The target was a TonB family protein from Spongiibacter pelagi, possibly a single domain of it: MAESKCPHDQGIYCPDIEAPRVTELKEGTVQIKYTVLPSGSVSDIEVLESTGDPRWVQAVTGTVHLWKYKKSQKEYKQEFKFSAVLGP

The starting binder was an antibody Fv: VH: EVQLVESGAEVKKPGASVKVSCKASGYTSTDDYMHWVRQAPGQRLEWMGWIADYNGYTKYSQKFQDRVTITRDTSASTAYMELSSLRSEDTAIYYCARESYDPDDDDDDDFGRYLAYWGQGTLVTVSS VL: QSALTQPASVSGSPGQSITISCTGTSSDVNFGYGVSWFQQHPGKAPKLMLYDVSKRPSGVSSRFSGSKSGNTASLTISGLQAEDEADYYCSSLSKTANRVFGGGTKLTVL

Folding the sequences together gives this model.
């Protein structure tokens, strides 16, 4: 049980959101809403709020677009909040 | 059917940079990812990175992250890979490959993503 | 060193079946994210033969099949033909969305 864990029970593949390759990256938060399609794919990602370094937005949305959920009968909305904490 | 056409072969000196283009035609989706994979003569396939058509976000192999930049021009349906500080061991064929999605898959735990479309390859020769 | 290990070579005679293995050697590579297999003839780009362990793209012969057990995926080619002689690569996703390739297996048809 050392696998990447999804933040939601229905998630099956949730690759980690990694720091973008930029200079002087600062901390930030990104809150998003998106549609989980019946296929389990993520679509229609909407940024609800972003604080701190705005370059986290592209990293969060680009990575969450890869996330995969279990298939379902109906699409549904999901929210996710990301907070970047840079080490010492 | 998607077709990927790469730019022509290049001959470079050590220390130079090379930029290879990959133009996609046919049906493509913003859900697709463009990968770059290289193969030195007689060697295995080596993944370099990908770019998301969705928003231009890139992921790089740790080996190449200090020297590679992947970009795209969505209006031209073209992705680019630039490798800097070339060395003789960078002599290789550089492929673009497009990762697509199959939404009709019935398996609950199935990803449905696959690398079906490959460019013809671009030979980059680095010689002094 | 690849996180996916394949035998360097395998061989078989026309009409026989052969199997090429692909074993994950790192906890970072999880075959729960699917396995793809590529065929590569000399001088050509790789061709996708299987994805998602066992699914065949349109136009790929049913002689090609795939399976997975634990940390090992397998490509089986039945009814070997001369044109099956090529290099074969397995590939999978890592936990961080890296695309990982095995070292390749040279198939010789004798």
């Amino acid at each position: 049980m050392a696998e990447s864990k999804c933040p939601h029970d229905q998630g099956i593949y949730c690759p980690d959101i990694e720091a973008p390759r930029v200079t002087e990256l600062k901390e930030g938060t990104v809150q998003i809403k998106y549609t989980v399609l019946p296929s389990g794919s993520v679509s229609d990602i909407e940024v609800l709020e972003s604080t701190g370094d705005p370059r986290w937005v592209q990293a969060v949305t680009g990575t969450v677009h890869l996330w995969k959920y279990k298939k379902s009968q109906k699409e549904y909305k999901q929210e996710f909040k990301f907070s970047a904490v840079l080490g010492p | 059917e998607v077709q990927l056409v790469e730019s022509g072969a290049e001959v470079k000196k050590p220390g130079a940079s090379v930029k290879v283009s990959c133009k996609a035609s046919g049906y493509t989706s913003t859900d697709d990812y463009m990968h770059w994979v290289r193969q030195a003569p007689g060697q295995r396939l080596e993944w370099m990175g990908w770019i998301a058509d969705y928003n231009g976000y890139t992921k790089y192999s740790q080996k190449f992250q200090d020297r590679v930049t992947i970009t795209r021009d969505t209006s031209a349906s073209t992705a680019y890979m630039e490798l800097s500080s070339l060395r003789s061991e960078d002599t290789a064929i550089y492929y673009c490959a497009r990762e697509s999605y199959d939404p009709d898959d019935d398996d609950d735990d199935d990803f449905g993503r696959y690398l079906a479309y490959w460019g013809q390859g671009t030979l980059v020769t680095v010689s002094s | 060193q690849s996180a996916l290990t394949q035998p360097a070579s395998v061989s078989g005679s026309p009409g026989q079946s052969i199997t090429i293995s692909c074993t994950g050697t790192s906890s970072d590579v999880n075959f729960g994210y699917g396995v793809s297999w590529f065929q590569q003839h000399p001088g050509k780009a790789p061709k996708l033969m299987l994805y998602d362990v066992s699914k065949r793209p349109s136009g790929v012969s049913s002689r090609f099949s795939g399976s997975k057990s634990g940390n090992t995926a397998s490509l089986t080619i039945s009814g070997l033909q001369a044109e099956d002689e090529a290099d074969y690569y397995c590939s999978s996703l890592s936990k961080t969305a890296n695309r990982v390739f095995g070292g390749g297996t040279k198939l010789t048809v004798l």

The site centred on a target helix running through Gln58 to Leu66, flanked by strand residues Ser41 and Ile45 and by loops bearing Tyr13, Glu18, Arg21, Lys68 and Lys71. Binder residues are marked HC or LC, for heavy or light chain, and numbered sequentially along each; unmarked residues are the target's. None of these antibodies was made or assayed, so every structure and binding effect is a prediction. Each design was compared with the parent sequence, meaning the best one up to that point.

We begin with HC Asn55→Arg, in CDR-H2, whose predicted binding was on par with that of the parent sequence. The asparagine had hydrogen-bonded to Gln58 and Thr61, whereas the longer arginine reached the backbone of Ile45. The antibody shifted, gaining a bond to the Asp44 backbone but losing those from HC Asp31 to His65 and HC Tyr33 to Gly62. Gains apparently offset losses, and the asparagine stayed.

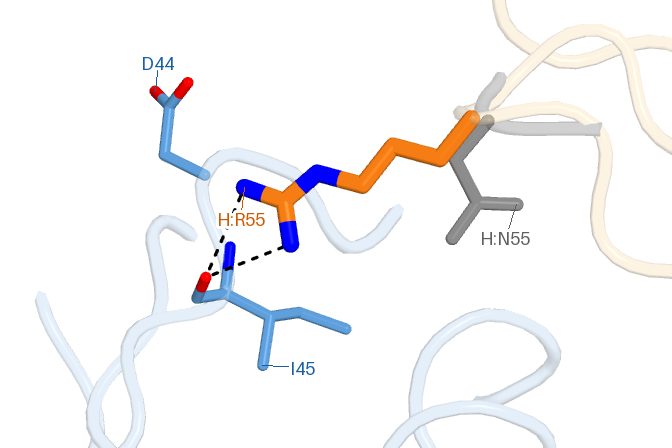
HC Asn55→Arg near Asp44 and Ile45, with the old side chain gray, the new one orange and target residues blue. Here and below, any dashes link polar atoms that lie close in one sampled model; the discussion ignores those that don't recur across predictions.

With HC Tyr57→Leu/Lys59→Arg applied, predicted binding was enhanced. Leucine gave up the tyrosine's hydrogen bond to the Glu18 backbone but still lay against Gln58, Ala59 and Gly62. Arginine preserved the salt bridge to Glu18 and added packing there, perhaps through its broad, flat guanidinium group. Neither CDR-H2 replacement was tried alone, and both were carried forward.

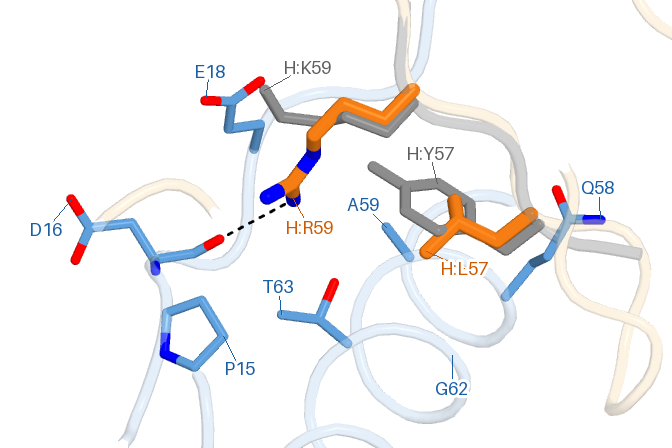
HC Tyr57→Leu/Lys59→Arg with Glu18, Gln58, Ala59 and Gly62.

HC Tyr33→Phe, in CDR-H1, was expected to come out behind the parent sequence. The ring still rested on Leu66, but without a hydroxyl it could not hydrogen-bond to His65 or the Gly62 backbone. Nearby packing loosened too, suggesting that the hydroxyl helped seat the antibody on the helix.

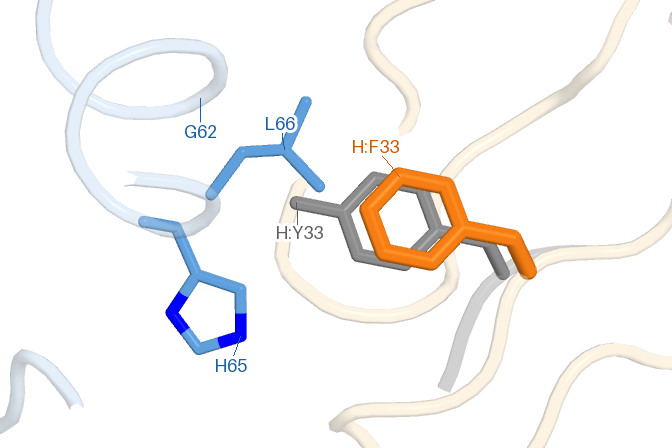
HC Tyr33→Phe beside Gly62, His65 and Leu66.

HC Asn55→Asp greatly weakened predicted binding. The hydrogen bonds to Gln58 and Thr61 gave way to a complex that could not be modelled reliably. Asparagine and arginine can both donate hydrogen bonds from their side chains, while aspartate cannot, which may explain why it fared worse than either.

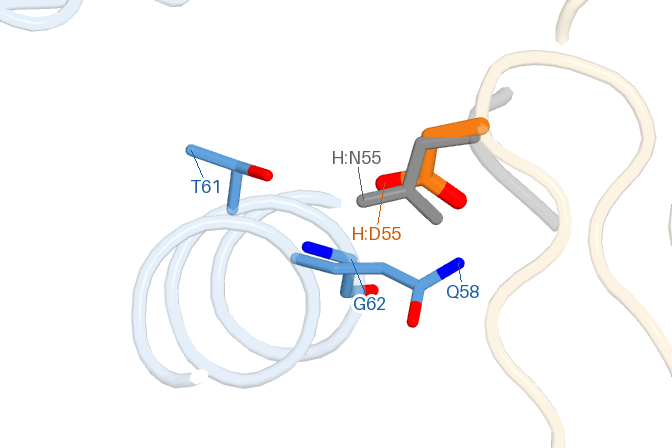
HC Asn55→Asp, overlaid on the parent pose, with Gln58, Thr61 and Gly62.

For HC Glu99→Met, in CDR-H3, computed binding was far weaker than the parent's. The glutamate had made no lasting contact with the target, yet the variant had no dependable placement. The contacts offered no explanation, though a role in shaping the loop was conceivable.

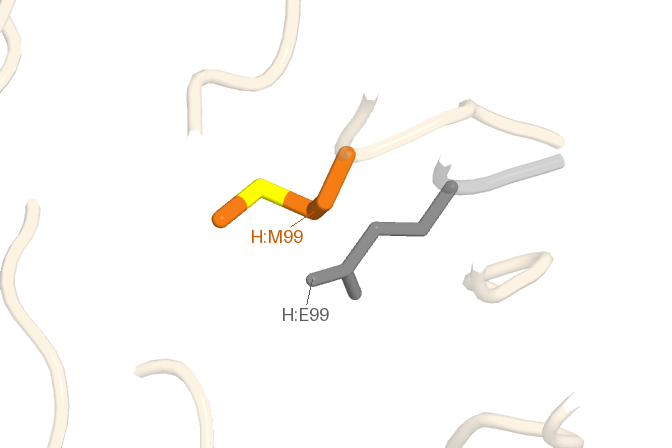
HC Glu99→Met, with no target residue near enough to show.

With HC Arg113→Gln, also in CDR-H3, binding was presumably much reduced. The arginine had only grazed Leu66, and the glutamine made no persistent contact. So small a loss hardly accounted for the result, which again hinted at a role within the antibody.

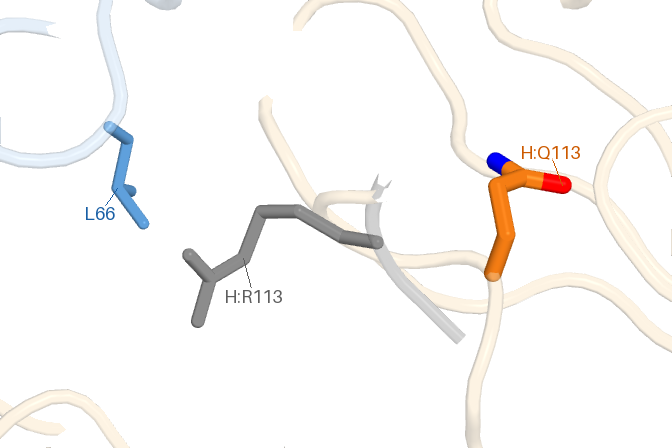
HC Arg113→Gln near Leu66.

If tested, HC Tyr33→Arg/Gly56→Leu would be expected to fall far behind the parent sequence. The tyrosine had engaged Gly62, His65 and Leu66, while the CDR-H2 glycine had just brushed Gln58. No convincing pose emerged. A charge beside Leu66 or added bulk in a tight turn could each have been responsible.

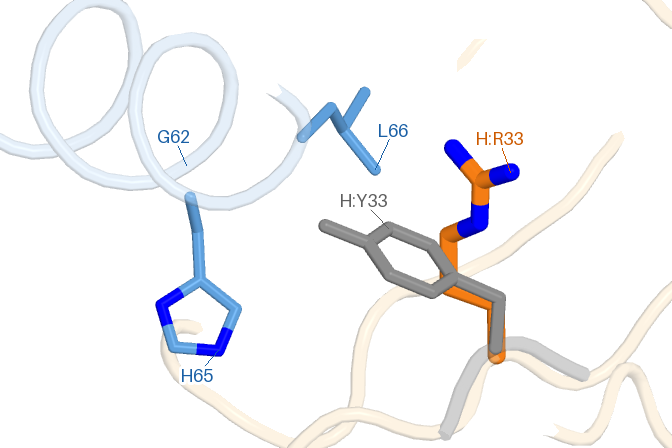
HC Tyr33→Arg with Gly62, His65 and Leu66.

HC Tyr33→Val/Tyr54→Glu left predicted binding about unchanged. Valine lost hold of the helix, and in CDR-H2 the glutamate exchanged the tyrosine's packing on Ile45, Thr61 and His65 for a hydrogen bond and packing with His65. The antibody moved, and HC Asp31 left His65 to form a salt bridge with Lys68. This alternative arrangement seemed to compensate for both rings, but it was not adopted.

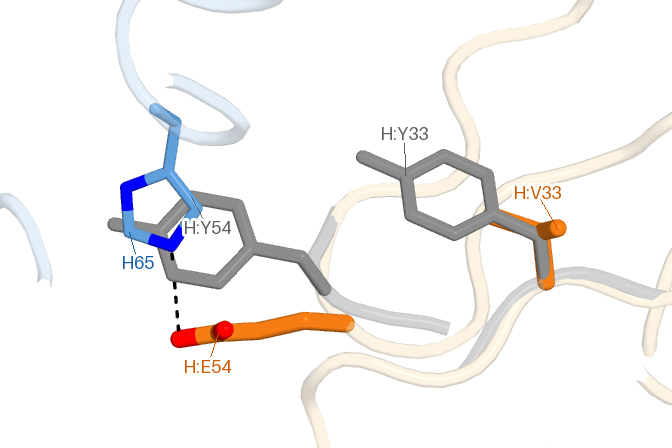
HC Tyr33→Val/Tyr54→Glu around His65.

On the light chain, the LC Asp28→Gln variant was predicted to bind more weakly than the parent sequence. Neither side chain at this CDR-L1 position touched the target consistently, so the contacts left the decline unexplained.

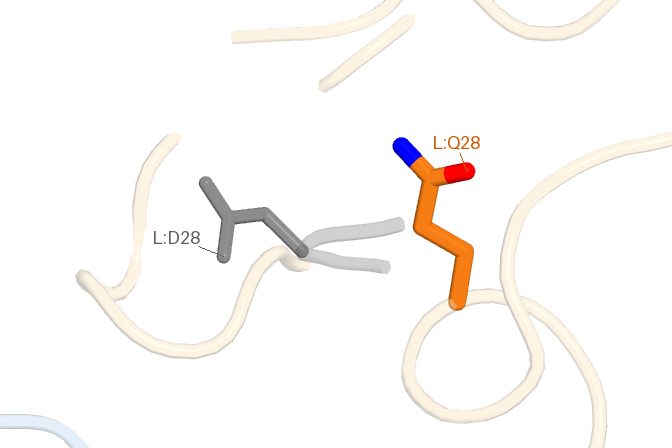
LC Asp28→Gln, with no target residue within drawing distance.

With HC Asp107→Met/Asp108→Tyr applied, modelled binding was sharply reduced. In this acidic stretch of CDR-H3, the first aspartate had bonded to Lys71 through its backbone and the second had lightly touched it. The variant could not be placed with confidence. Removing two negative charges near a lysine may have weakened the attraction or reshaped the loop.

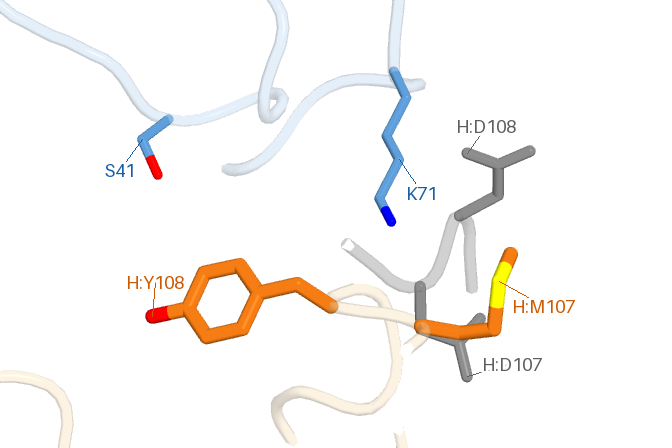
HC Asp107→Met/Asp108→Tyr near Ser41 and Lys71.

HC Asp110→Tyr, in the same loop, was predicted to come out ahead of the parent sequence. The aspartate had skimmed Lys68 and Lys71, and the tyrosine only skimmed Lys68. The benefit appeared to be indirect: HC Tyr101 gained a hydrogen bond to Lys68 and packing on Ser41, while HC Tyr54 settled against Gly62. This replacement joined the parent sequence.

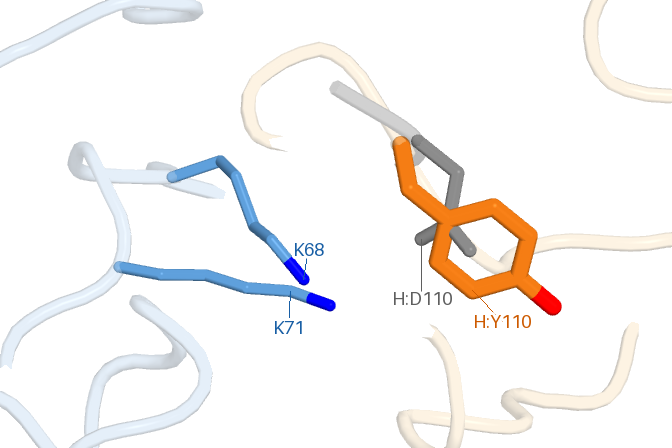
HC Asp110→Tyr beside Lys68 and Lys71.

Next door, HC Phe111→Asp severely weakened computed binding. The phenylalanine had nestled against Tyr13 and Lys68, bonding to the latter through its backbone. Aspartate held neither, and several contacts with His65 and Ile45 disappeared despite a new bond from HC Arg59 to the Asp16 backbone. A large nonpolar surface seemed more useful here than a charge complementary to lysine.

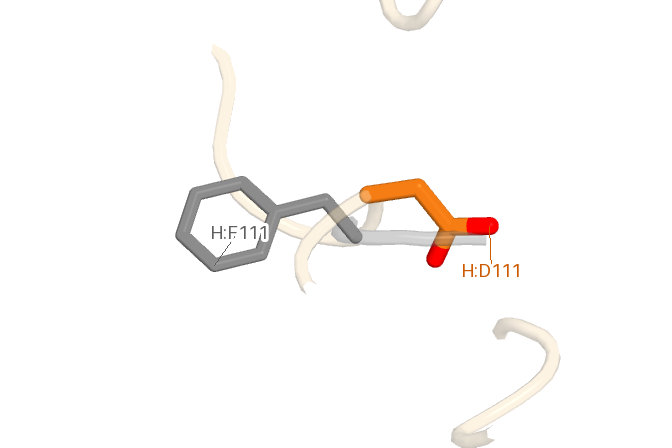
HC Phe111→Asp, with no target residue close enough to appear.

For LC Tyr33→Asp, in CDR-L1, predicted binding was weaker than that of the parent sequence. The tyrosine had packed against the target's Tyr13, which the short, charged aspartate scarcely reached. The bond from HC Tyr101 to Lys68 was also lost. Tyr13 appeared to prefer an aromatic neighbour.

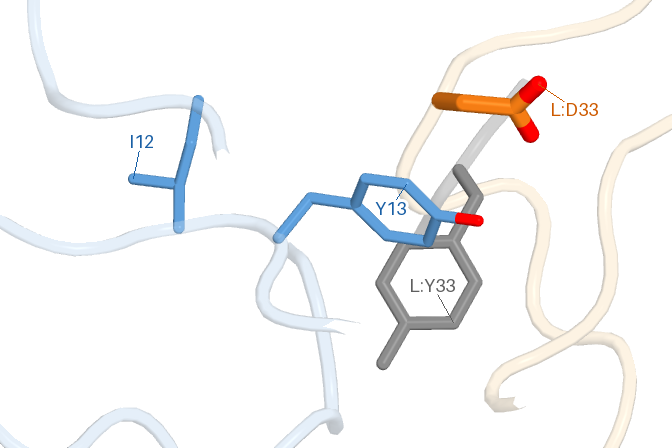
LC Tyr33→Asp next to Ile12 and Tyr13.

With HC Tyr54→Asn/Leu57→Thr, binding was presumably far lower. The original pair had covered Ile45 and the helix face from Gln58 to His65, and the smaller, polar pair yielded no trustworthy pose. Lost packing was a likely cause, although the two effects could not be separated.

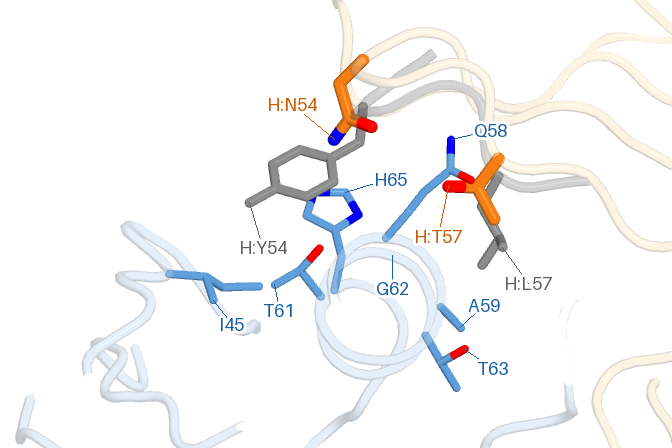
HC Tyr54→Asn/Leu57→Thr, overlaid on the parent pose, with Ile45, Gln58, Ala59, Thr61, Gly62 and His65.

HC Tyr54→His on its own was expected to trail the parent sequence by a wide margin. Histidine retained the contact with His65 but relinquished Ile45, Thr61 and Gly62, and HC Tyr101 lost its bond to Lys68. The smaller ring probably could not span the patch, and it lacked the compensating contacts seen in the glutamate-containing design.

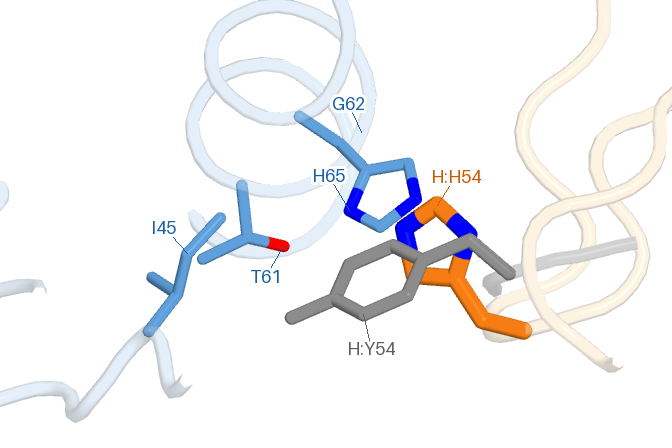
HC Tyr54→His with Ile45, Thr61, Gly62 and His65.

LC Lys95→Leu, in CDR-L3, strengthened predicted binding. The lysine had formed a hydrogen bond with Asp16 using only backbone atoms, whereas leucine packed against Ser4, near the target's amino terminus. A compact nonpolar side chain may have suited this edge better than a flexible charged one, and it was kept.

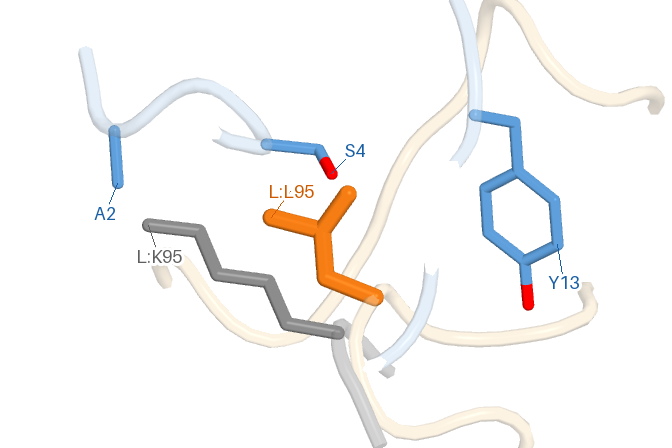
LC Lys95→Leu near Ala2, Ser4 and Tyr13.

The best design overall therefore combined HC Tyr57→Leu/Lys59→Arg/Asp110→Tyr with LC Lys95→Leu. It was predicted to bind far better than the starting antibody, through a confidently modelled interface: VH: EVQLVESGAEVKKPGASVKVSCKASGYTSTDDYMHWVRQAPGQRLEWMGWIADYNGLTRYSQKFQDRVTITRDTSASTAYMELSSLRSEDTAIYYCARESYDPDDDDDDYFGRYLAYWGQGTLVTVSS VL: QSALTQPASVSGSPGQSITISCTGTSSDVNFGYGVSWFQQHPGKAPKLMLYDVSKRPSGVSSRFSGSKSGNTASLTISGLQAEDEADYYCSSLSLTANRVFGGGTKLTVL

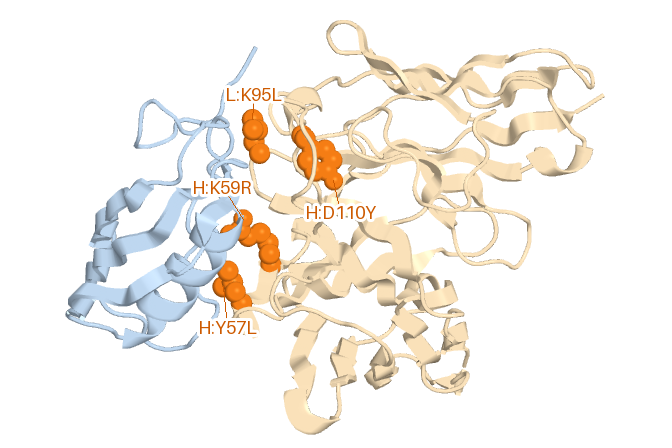
The final complex, with the target pale blue, the binder pale orange and the side chains changed from the start as orange spheres.

What did this target want? On its helix, the predictions favored tyrosine at HC 33 for packing and hydrogen bonding, tyrosine at HC 54 for broad coverage, and a hydrogen-bond donor at HC 55. They favored leucine at HC 57 together with arginine at HC 59, the latter paired with Glu18. Around Tyr13 and Lys68 they preferred aromatics at LC 33, HC 110 and HC 111, although HC Phe111 was not among the final model's steady contacts. Leucine at LC 95 suited Ser4. HC Asp31 on His65, HC Tyr101 on Ser41 and Lys68, and the heavy-chain framework on Arg21 also contributed contacts but were never varied.

The predictions disfavored aspartate at HC 55, HC 111 and LC 33, smaller residues at HC 54 without compensating contacts, and removing HC Asp107 and Asp108 together. They also favored leaving HC Glu99, HC Arg113 and LC Asp28 in place, however little those residues touched the target.